The site on this target, a Hypervirulence associated protein TUDOR domain-containing protein from leotiomyceta, posed a problem of mixed chemistry. Its strands and loops placed arginine, asparagine, threonine and acidic residues beside glycines and a few small nonpolar side chains. A binder covering such a surface has to compensate polar groups for the water they lose while finding enough nonpolar area to pack against.

The target sequence was: MPQYKEGQNVRYKPVGGPDSNTPESTGCIMSVLTEPGTQAGRNVDASESRPRYEIENQNTGKTTTIYEENILGTV

The starting binder was an antibody Fv: VH: QVQLPESGPRLVKPSETLSLTCSVSGESISSGDYEWTWIRQHPGKGLEWIGNIFPTGFAFYSPSLKTRLTISIDTSKNQFYLRLNSATAADTAVYYCARDGEEDDEEDIQTPGMVVWGQGTTVTVSS VL: DIVMTQSPLSLPVTPGEPASISCRSSQSRLKSNGKPTPDWYLQKPGQSPQLLIYLTSDRYSGVPDRFSGSGSGTYFTLKISRVEAEDVGVYYCMQVSQGTETFGQGTKVEIK

Co-folded model of the target and the binder:
Amino acid sequence: MPQYKEGQNVRYKPVGGPDSNTPESTGCIMSVLTEPGTQAGRNVDASESRPRYEIENQNTGKTTTIYEENILGTV
Amino acid sequence: QVQLPESGPRLVKPSETLSLTCSVSGESISSGDYEWTWIRQHPGKGLEWIGNIFPTGFAFYSPSLKTRLTISIDTSKNQFYLRLNSATAADTAVYYCARDGEEDDEEDIQTPGMVVWGQGTTVTVSS
Amino acid sequence: DIVMTQSPLSLPVTPGEPASISCRSSQSRLKSNGKPTPDWYLQKPGQSPQLLIYLTSDRYSGVPDRFSGSGSGTYFTLKISRVEAEDVGVYYCMQVSQGTETFGQGTKVEIK
Repeated sequence: MPQYKEGQNVRYKPVGGPDSNTPESTGCIMSVLTEPGTQAGRNVDASESRPRYEIENQNTGKTTTIYEENILGTV
Repeated sequence: QVQLPESGPRLVKPSETLSLTCSVSGESISSGDYEWTWIRQHPGKGLEWIGNIFPTGFAFYSPSLKTRLTISIDTSKNQFYLRLNSATAADTAVYYCARDGEEDDEEDIQTPGMVVWGQGTTVTVSS
Repeated sequence: DIVMTQSPLSLPVTPGEPASISCRSSQSRLKSNGKPTPDWYLQKPGQSPQLLIYLTSDRYSGVPDRFSGSGSGTYFTLKISRVEAEDVGVYYCMQVSQGTETFGQGTKVEIK
């Protein structure tokens, strides 16, 4: 089950795992997938147990797609 | 080093099934949640995407080929497959397999595109 | 379905000079991922394709910085600031839309 939904602002790591040295980013969830689909210009796998999130970065406006474990929480 | 050799018959008769195998070496086909892809290139022409498959068995297919096309995966053999039914001369091409995706330092999958390619195998459909 | 149209289809170059290749999307809006963000591949003679640029402008690891990508809307450009002899081959843009991946026709770059 997805923990987050469209329109929420979140802190996340766009690359690397949650424990990596990658700086945190902030962005808005643009879509959530619970089955395979297309996000951020990519075909991606997704499921109810491992949902995938399309996030638009608040500062750069760039869109990425990440698994839920890279989302650190709401802002 | 990850390698993606393509194999299968190089000559296929019209109306028969074109069948190819991509053997993944140097990594597990299922450990990275990668997307595994078939691409072809007709003689003197450009690249044409055929389809791709996730380790879960879900596949995306080219709309123009979908009615004749099956892509499948066998994680226990570390292989994925292309089957194209009812072959015609228009299916003569070099066939490539590719891996979509790359692990970063933390083993998260990144999506820079098709970063590993096989060397290609030529399939001729002719009587 | 989206169509990606490249121009020019043939590009003779002199080493040391800049080169520019365009890629135009038939659609300005992609249902599931917003706007087009093409990738760029190079196929050198006798070789398999290799990734150069992804998502419009991101340079893949190990790709020389003389390669750059840009664009928005329906119009995208790959630029080579100073062509080298090793840059010859066929360049392809590619876009993902609704599960389908679509290549442009290719641009053959060769030394004149």

Residues are numbered sequentially along each chain, not by an antibody scheme. All structures were generated by a model, and all effects on binding were predicted from those structures rather than measured. Each step made one substitution in the parent, meaning the best design up to that point.

## Step 1: Heavy-chain F54

Changing F to K at position 54 of the heavy chain was predicted to weaken binding severely. In the parent, this CDR-H2 phenylalanine lay against target N43, V44 and D45. The lysine variant could not be placed on the target with confidence, so its contacts were unknown. Although lysine might in principle pair with D45, a flexible, charged chain was probably a poor replacement for a broad ring spanning that stretch. F54 was retained.

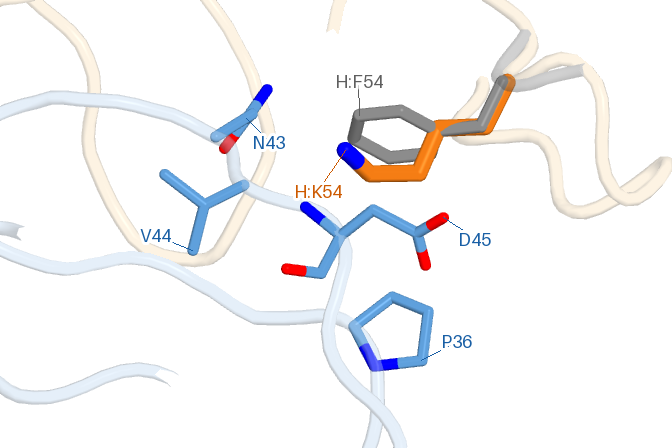
Heavy-chain F to K at position 54, with the variant laid onto the parent's pose, showing the old side chain in gray, the new one in orange and target P36, N43, V44 and D45 in blue. The close-ups each come from a single predicted structure, whose polar contacts are dashed; only those that persist from model to model count as bonds in the text.

## Step 2: Light-chain N33

The light-chain substitution of N to F at position 33 left predicted binding about the same. The CDR-L1 asparagine had rested against target T38, whereas phenylalanine found no lasting partner. The original contact therefore seemed to contribute little, and the ring offered nothing in its place. The parent stayed as it was.

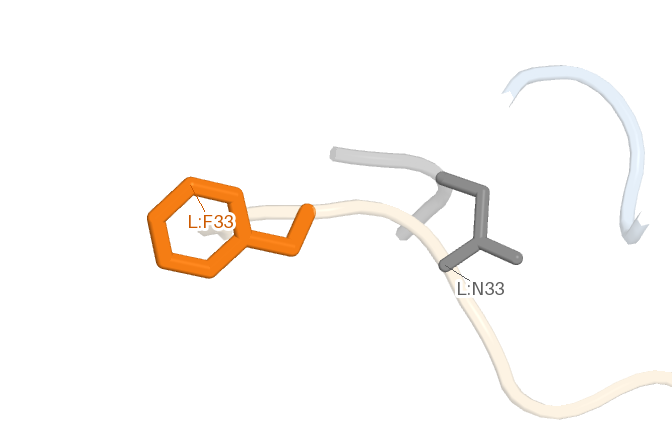
Light-chain N to F at position 33, with the parent laid onto the new pose and no target residue near enough to draw.

## Step 3: Heavy-chain D108

With D to E at position 108 of the heavy chain, the design performed on a par with the parent in silico. The aspartate in CDR-H3 had made no consistent contact, and the longer glutamate reached target P14. Heavy-chain I109 also gained a backbone-to-backbone hydrogen bond with P14, and heavy-chain E102 formed a salt bridge with target R52. These additions brought no evident benefit, and the substitution was not kept.

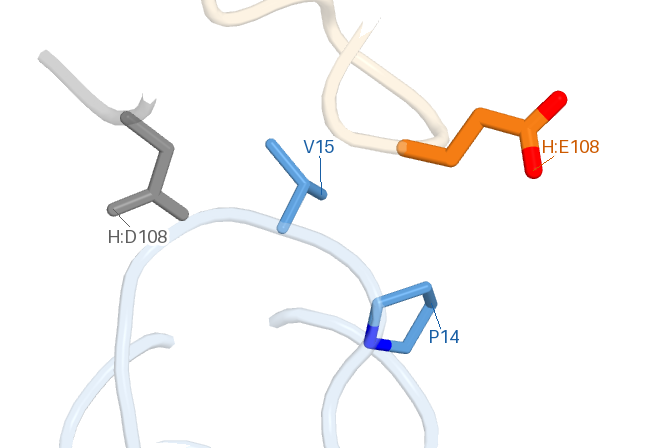
Heavy-chain D to E at position 108 beside target P14 and V15, with the parent laid onto the new pose.

## Step 4: Light-chain G99

The modelled interface deteriorated on changing G to N at position 99 of the light chain. This CDR-L3 glycine had hydrogen-bonded through its backbone to target T38 and N43. Asparagine preserved those bonds, added others to T38 and packed against target G37, so the contacts alone did not explain the loss. A side chain here may have strained the loop, or cost more to desolvate than its bonds repaid. Glycine stayed.

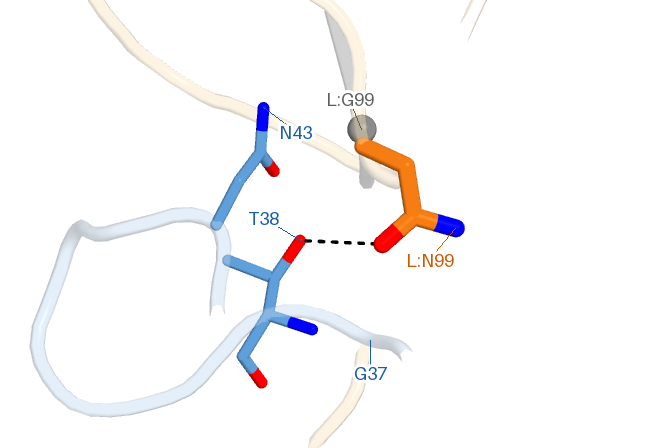
Light-chain G to N at position 99, with target G37, T38 and N43.

## Step 5: Heavy-chain E107

Substituting E to Y at position 107 of the heavy chain was expected to leave affinity essentially unchanged. The CDR-H3 glutamate had no stable contact, and tyrosine only grazed target P14, V15 and T22. Elsewhere, heavy-chain E102 again paired with target R52, and heavy-chain D104 met V15. The ring presumably buried too little surface to matter, and it was not carried forward.

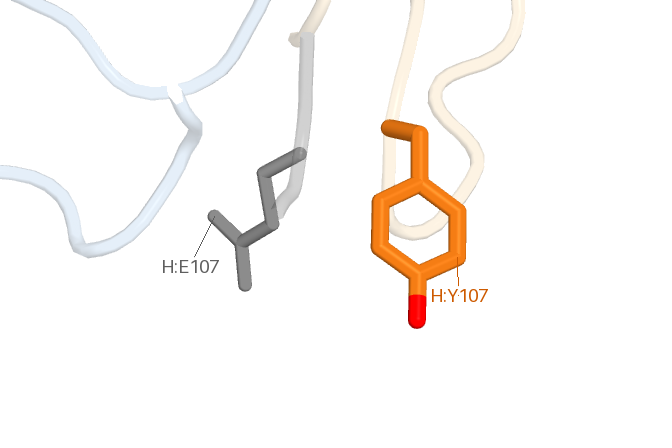
Heavy-chain E to Y at position 107, with the parent overlaid on the new pose and no target residue close enough to show.

## Step 6: Heavy-chain D33

Heavy-chain D to E at position 33 made no appreciable difference to predicted binding. The CDR-H1 aspartate had only brushed target Y67. With an extra methylene, glutamate packed against that ring and formed a salt bridge with target R50, while the bridge from heavy-chain E102 to target R52 reappeared. Surface ion pairs often gain little over hydration of the separate charges, which may have applied here. The parent kept D33.

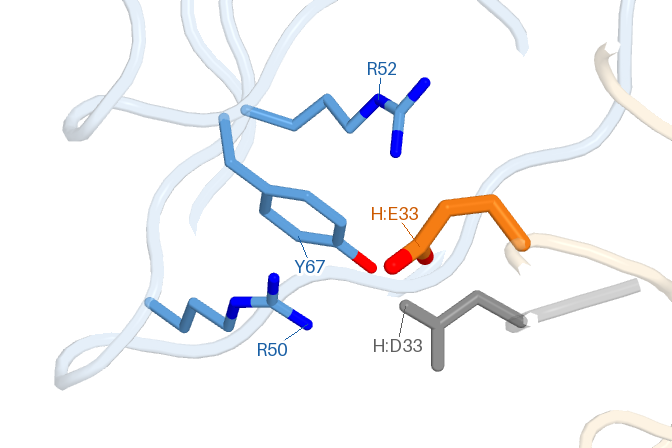
Heavy-chain D to E at position 33 near target R50, R52 and Y67, with the parent laid onto the new pose.

## Step 7: Light-chain S32

A variant carrying S to A at position 32 of the light chain roughly matched the parent in silico. The CDR-L1 serine had touched target T38, and alanine lost that contact. Meanwhile, heavy-chain D33 settled against target Y67 and heavy-chain E102 paired with target R52. Either the serine mattered little or these gains offset its loss. The substitution was set aside.

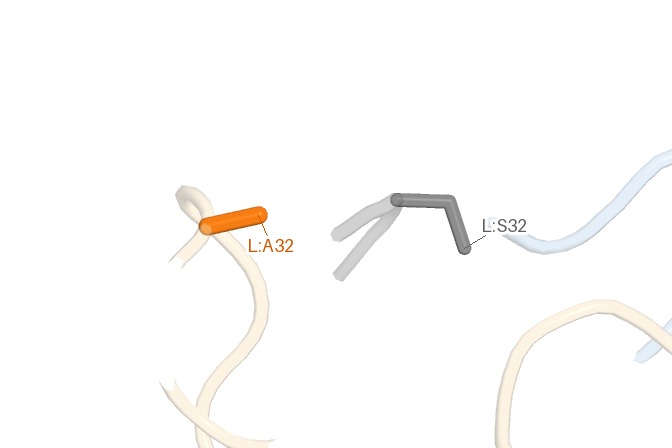
Light-chain S to A at position 32, with the parent overlaid on the new pose and no target residue within drawing range.

## Step 8: Heavy-chain F60

Changing F to V at position 60 of the heavy chain was expected to reduce affinity sharply. This CDR-H2 ring had covered target P36, G37 and N43, and the valine variant yielded no reliable binding arrangement. Proline and glycine offer surfaces well suited to an aromatic face. Valine, though hydrophobic, probably lacked the reach and flatness to cover them. F60 was retained.

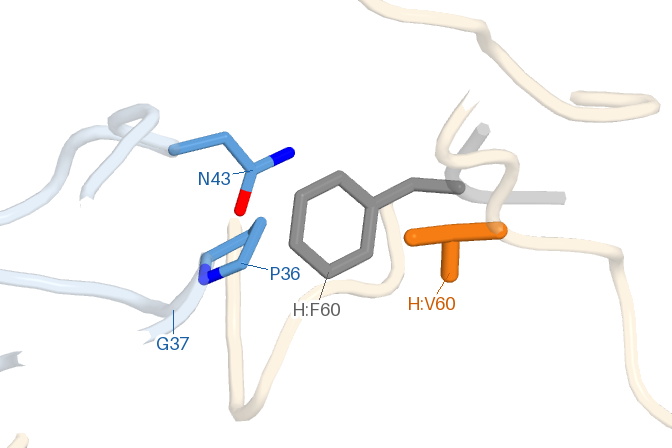
Heavy-chain F to V at position 60, with target P36, G37 and N43.

## Step 9: Heavy-chain F60

The heavy-chain substitution of F to H at position 60 underperformed the parent by a wide margin in silico. Histidine lost the packing against target P36 and G37 and only skimmed N43. A new hydrogen bond from heavy-chain E35 to N43 did not make up the difference. Together with the valine result, this suggested that the position needed a ring both large and nonpolar. The parent was unchanged.

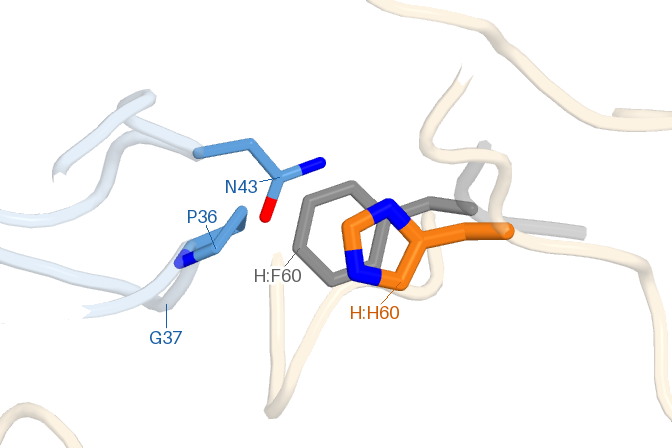
Heavy-chain F to H at position 60, beside target P36, G37 and N43.

## Step 10: Light-chain N33

Predicted binding held about steady with N to S at position 33 of the light chain. Serine traded the asparagine's contact with target T38 for a hydrogen bond to target E54. Heavy-chain E102 and D104 also picked up target R52 and V15, respectively. Since asparagine, phenylalanine and serine all fared similarly, this position appeared tolerant of both size and polarity. Serine was not adopted.

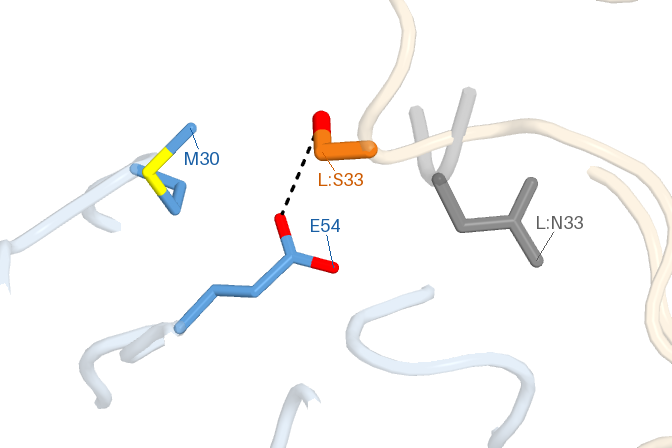
Light-chain N to S at position 33 near target M30 and E54, with the parent laid onto the new pose.

## Step 11: Heavy-chain T111

Changing T to L at position 111 of the heavy chain was predicted to strengthen binding. The CDR-H3 threonine had packed against target R42 and hydrogen-bonded to it through the backbone. Leucine kept both interactions and extended its packing to target T65. Its longer, nonpolar side chain plausibly fitted the aliphatic stem of the arginine and the methyl group of the target threonine.

Heavy-chain E102 and D104 again gained their contacts with target R52 and V15. Both had appeared in neutral steps, making the leucine's own packing the likelier source of the benefit. This variant became the parent.

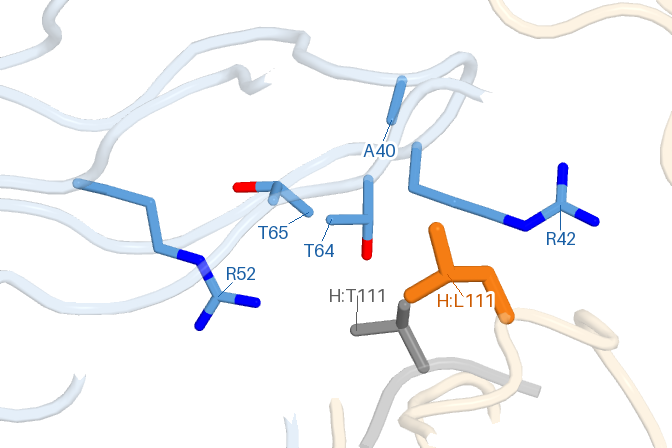
Heavy-chain T to L at position 111, with target A40, R42, R52, T64 and T65.

## Step 12: Heavy-chain N52

The modelled interface improved with N to S at position 52 of the heavy chain. Both residues made only glancing contact from CDR-H2 to target N43, and the differences lay elsewhere. Heavy-chain E35 gained a hydrogen bond to N43, while heavy-chain D33 formed a salt bridge with target R50 and packed against Y67. Heavy-chain D108 and I109 lost contacts with target P14 and V15, respectively.

The smaller serine may have let its neighbours settle more favourably around N43. Similar contacts had appeared without a net benefit in steps 6, 7 and 9, however, so no single one could be credited. S52 was carried forward with L111 in the new parent.

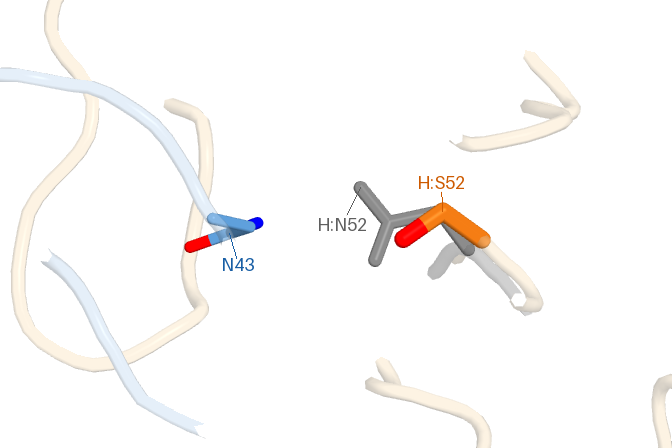
Heavy-chain N to S at position 52, with target N43.

## Step 13: Light-chain T100

Light-chain T to V at position 100 was expected to have little effect on affinity. Threonine and valine have similar shapes, and at this CDR-L3 position each only brushed target N43. Exchanging the hydroxyl for a methyl apparently neither removed a useful bond nor added useful packing. The parent kept threonine.

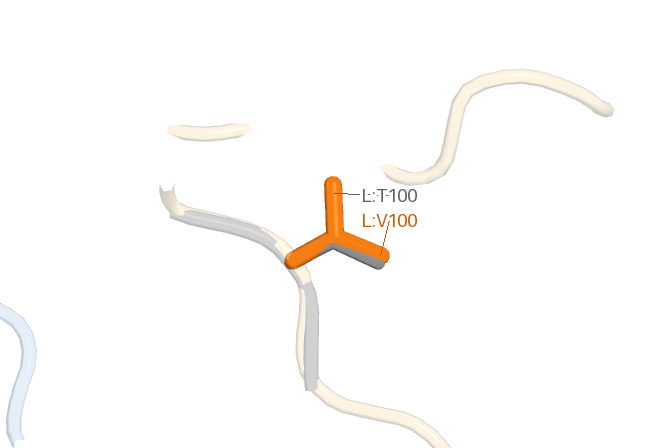
Light-chain T to V at position 100, with no target residue near enough to draw.

## Step 14: Heavy-chain T56

The modelled interface was about as good after changing T to S at position 56 of the heavy chain. Either residue hydrogen-bonded from CDR-H2 to target D45, suggesting that the shared hydroxyl sufficed and the methyl was dispensable. Light-chain N33 lost a contact with target Q39 at no apparent cost. The substitution was not kept.

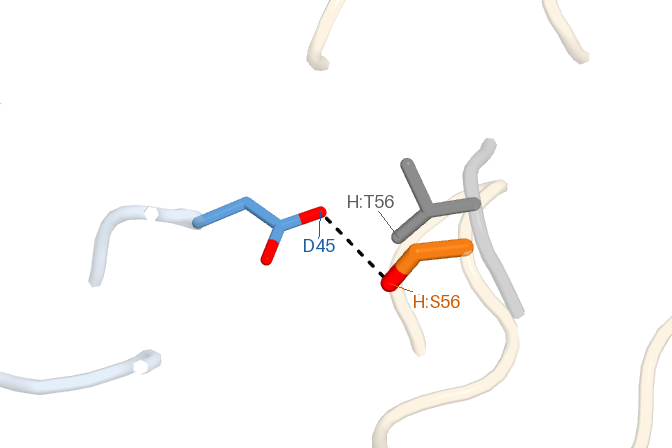
Heavy-chain T to S at position 56, with target D45.

## Step 15: Light-chain V96

Substituting V to D at position 96 of the light chain was predicted to diminish binding greatly. The CDR-L3 valine had sat against target G41 and R42. Aspartate instead contacted N43 and hydrogen-bonded to its backbone, forming no salt bridge with the nearby arginine. Heavy-chain F60, Q110 and L111 also lost their respective contacts with target G37, V15 and T64. Placing a carboxylate where a nonpolar group had packed probably carried a desolvation cost and loosened the wider interface. V96 stayed.

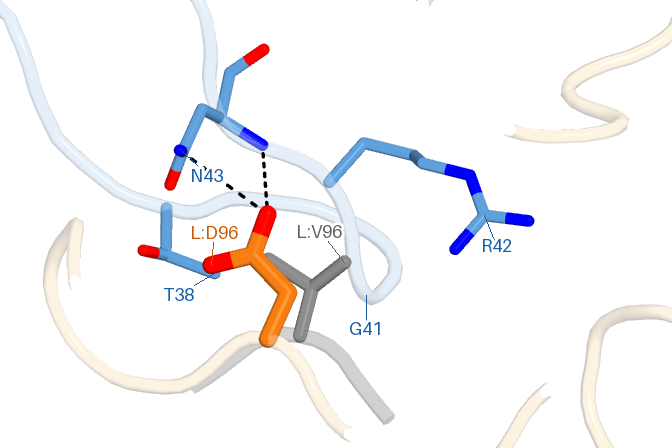
Light-chain V to D at position 96, with target T38, G41, R42 and N43.

## Step 16: Heavy-chain L111

With L to S at position 111 of the heavy chain, the design underperformed in silico. In this parent, leucine packed against target R42, T64 and T65 and made a backbone hydrogen bond to R42. Serine held none of these, and the binder shifted. Heavy-chain D33 left target R50 and Y67 for R42 and R52, heavy-chain P112 met R42, and heavy-chain F60 lost target G37. As in step 11, nonpolar bulk seemed to serve better here than a short hydroxyl side chain. Leucine was retained.

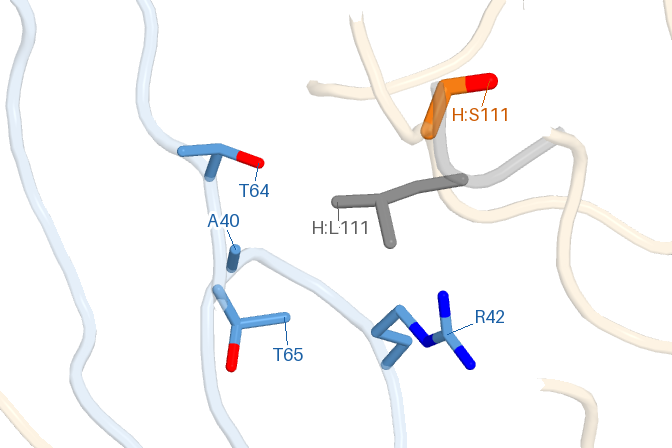
Heavy-chain L to S at position 111, with target A40, R42, T64 and T65.

## Step 17: Light-chain L55

The light-chain substitution of L to P at position 55 was expected to reduce affinity. The CDR-L2 leucine had lain against target R42, which proline scarcely reached. The binder moved, bringing heavy-chain I109 onto target P14 and V15 but separating heavy-chain Q110 from V15, heavy-chain L111 from T64 and light-chain N33 from T38. Proline likely left the arginine less well covered and may also have altered the loop backbone. The parent kept L55.

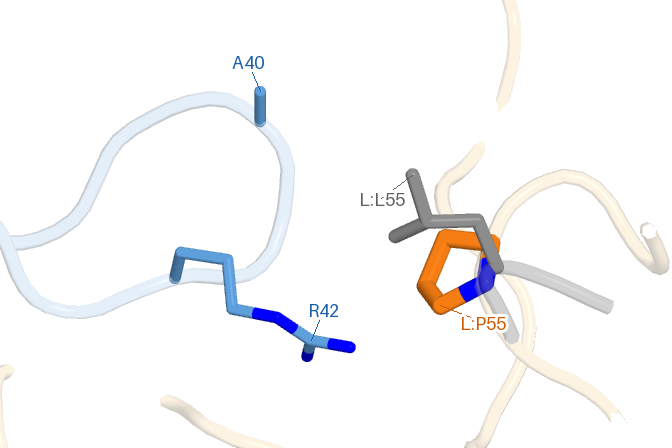
Light-chain L to P at position 55, with target A40 and R42.

## Step 18: Light-chain G99

Changing G to R at position 99 of the light chain was predicted to weaken binding. Arginine formed a salt bridge with target E35, packed against G37 and kept the backbone hydrogen bond to T38, but lost the one to N43. Heavy-chain F60 also lost target G37, heavy-chain L111 lost T64, and light-chain N33 lost T38. Both asparagine and arginine had thus made new contacts yet fared worse, suggesting that glycine's small size or backbone freedom mattered more. Glycine was retained.

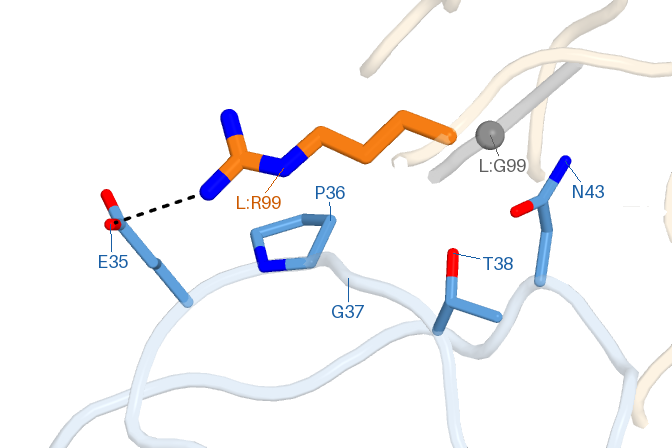
Light-chain G to R at position 99, with target E35, P36, G37, T38 and N43.

## The final design and what the target favoured

The best design carried two heavy-chain substitutions, T to L at position 111 and N to S at position 52. It far outperformed the starting design in silico, and its interface was predicted with confidence.

Its sequence was: VH: QVQLPESGPRLVKPSETLSLTCSVSGESISSGDYEWTWIRQHPGKGLEWIGSIFPTGFAFYSPSLKTRLTISIDTSKNQFYLRLNSATAADTAVYYCARDGEEDDEEDIQLPGMVVWGQGTTVTVSS VL: DIVMTQSPLSLPVTPGEPASISCRSSQSRLKSNGKPTPDWYLQKPGQSPQLLIYLTSDRYSGVPDRFSGSGSGTYFTLKISRVEAEDVGVYYCMQVSQGTETFGQGTKVEIK

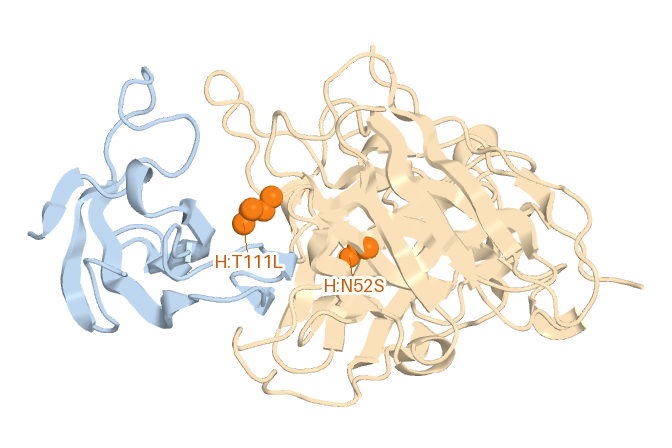
The whole final complex, with the target in pale blue, the binder in pale orange and the changed side chains, heavy-chain S52 and L111, as orange spheres.

The predictions favoured close nonpolar packing along the target stretch from P36 to D45. Heavy-chain F60 covered P36, G37 and N43, and heavy-chain F54 covered N43 through D45, with phenylalanine preferred to every replacement tried. Target R42 was best served by aliphatic side chains at heavy-chain L111 and light-chain L55 and V96, alongside a salt bridge from light-chain D39 that was never varied.

Near target N43, the predictions favoured small residues: glycine at light-chain 99, bonding through its backbone, and serine at heavy-chain 52. Either serine or threonine at heavy-chain 56 supplied the hydrogen bond to target D45. The substitutions tried at heavy-chain 33, 107 and 108 and light-chain 32, 33 and 100 made little difference.

The predictions argued against putting charged, polar or smaller residues at the main packing positions, and against enlarging light-chain G99. Extra salt bridges and hydrogen bonds were not by themselves a sign of better predicted binding, particularly when they came at the expense of that packing.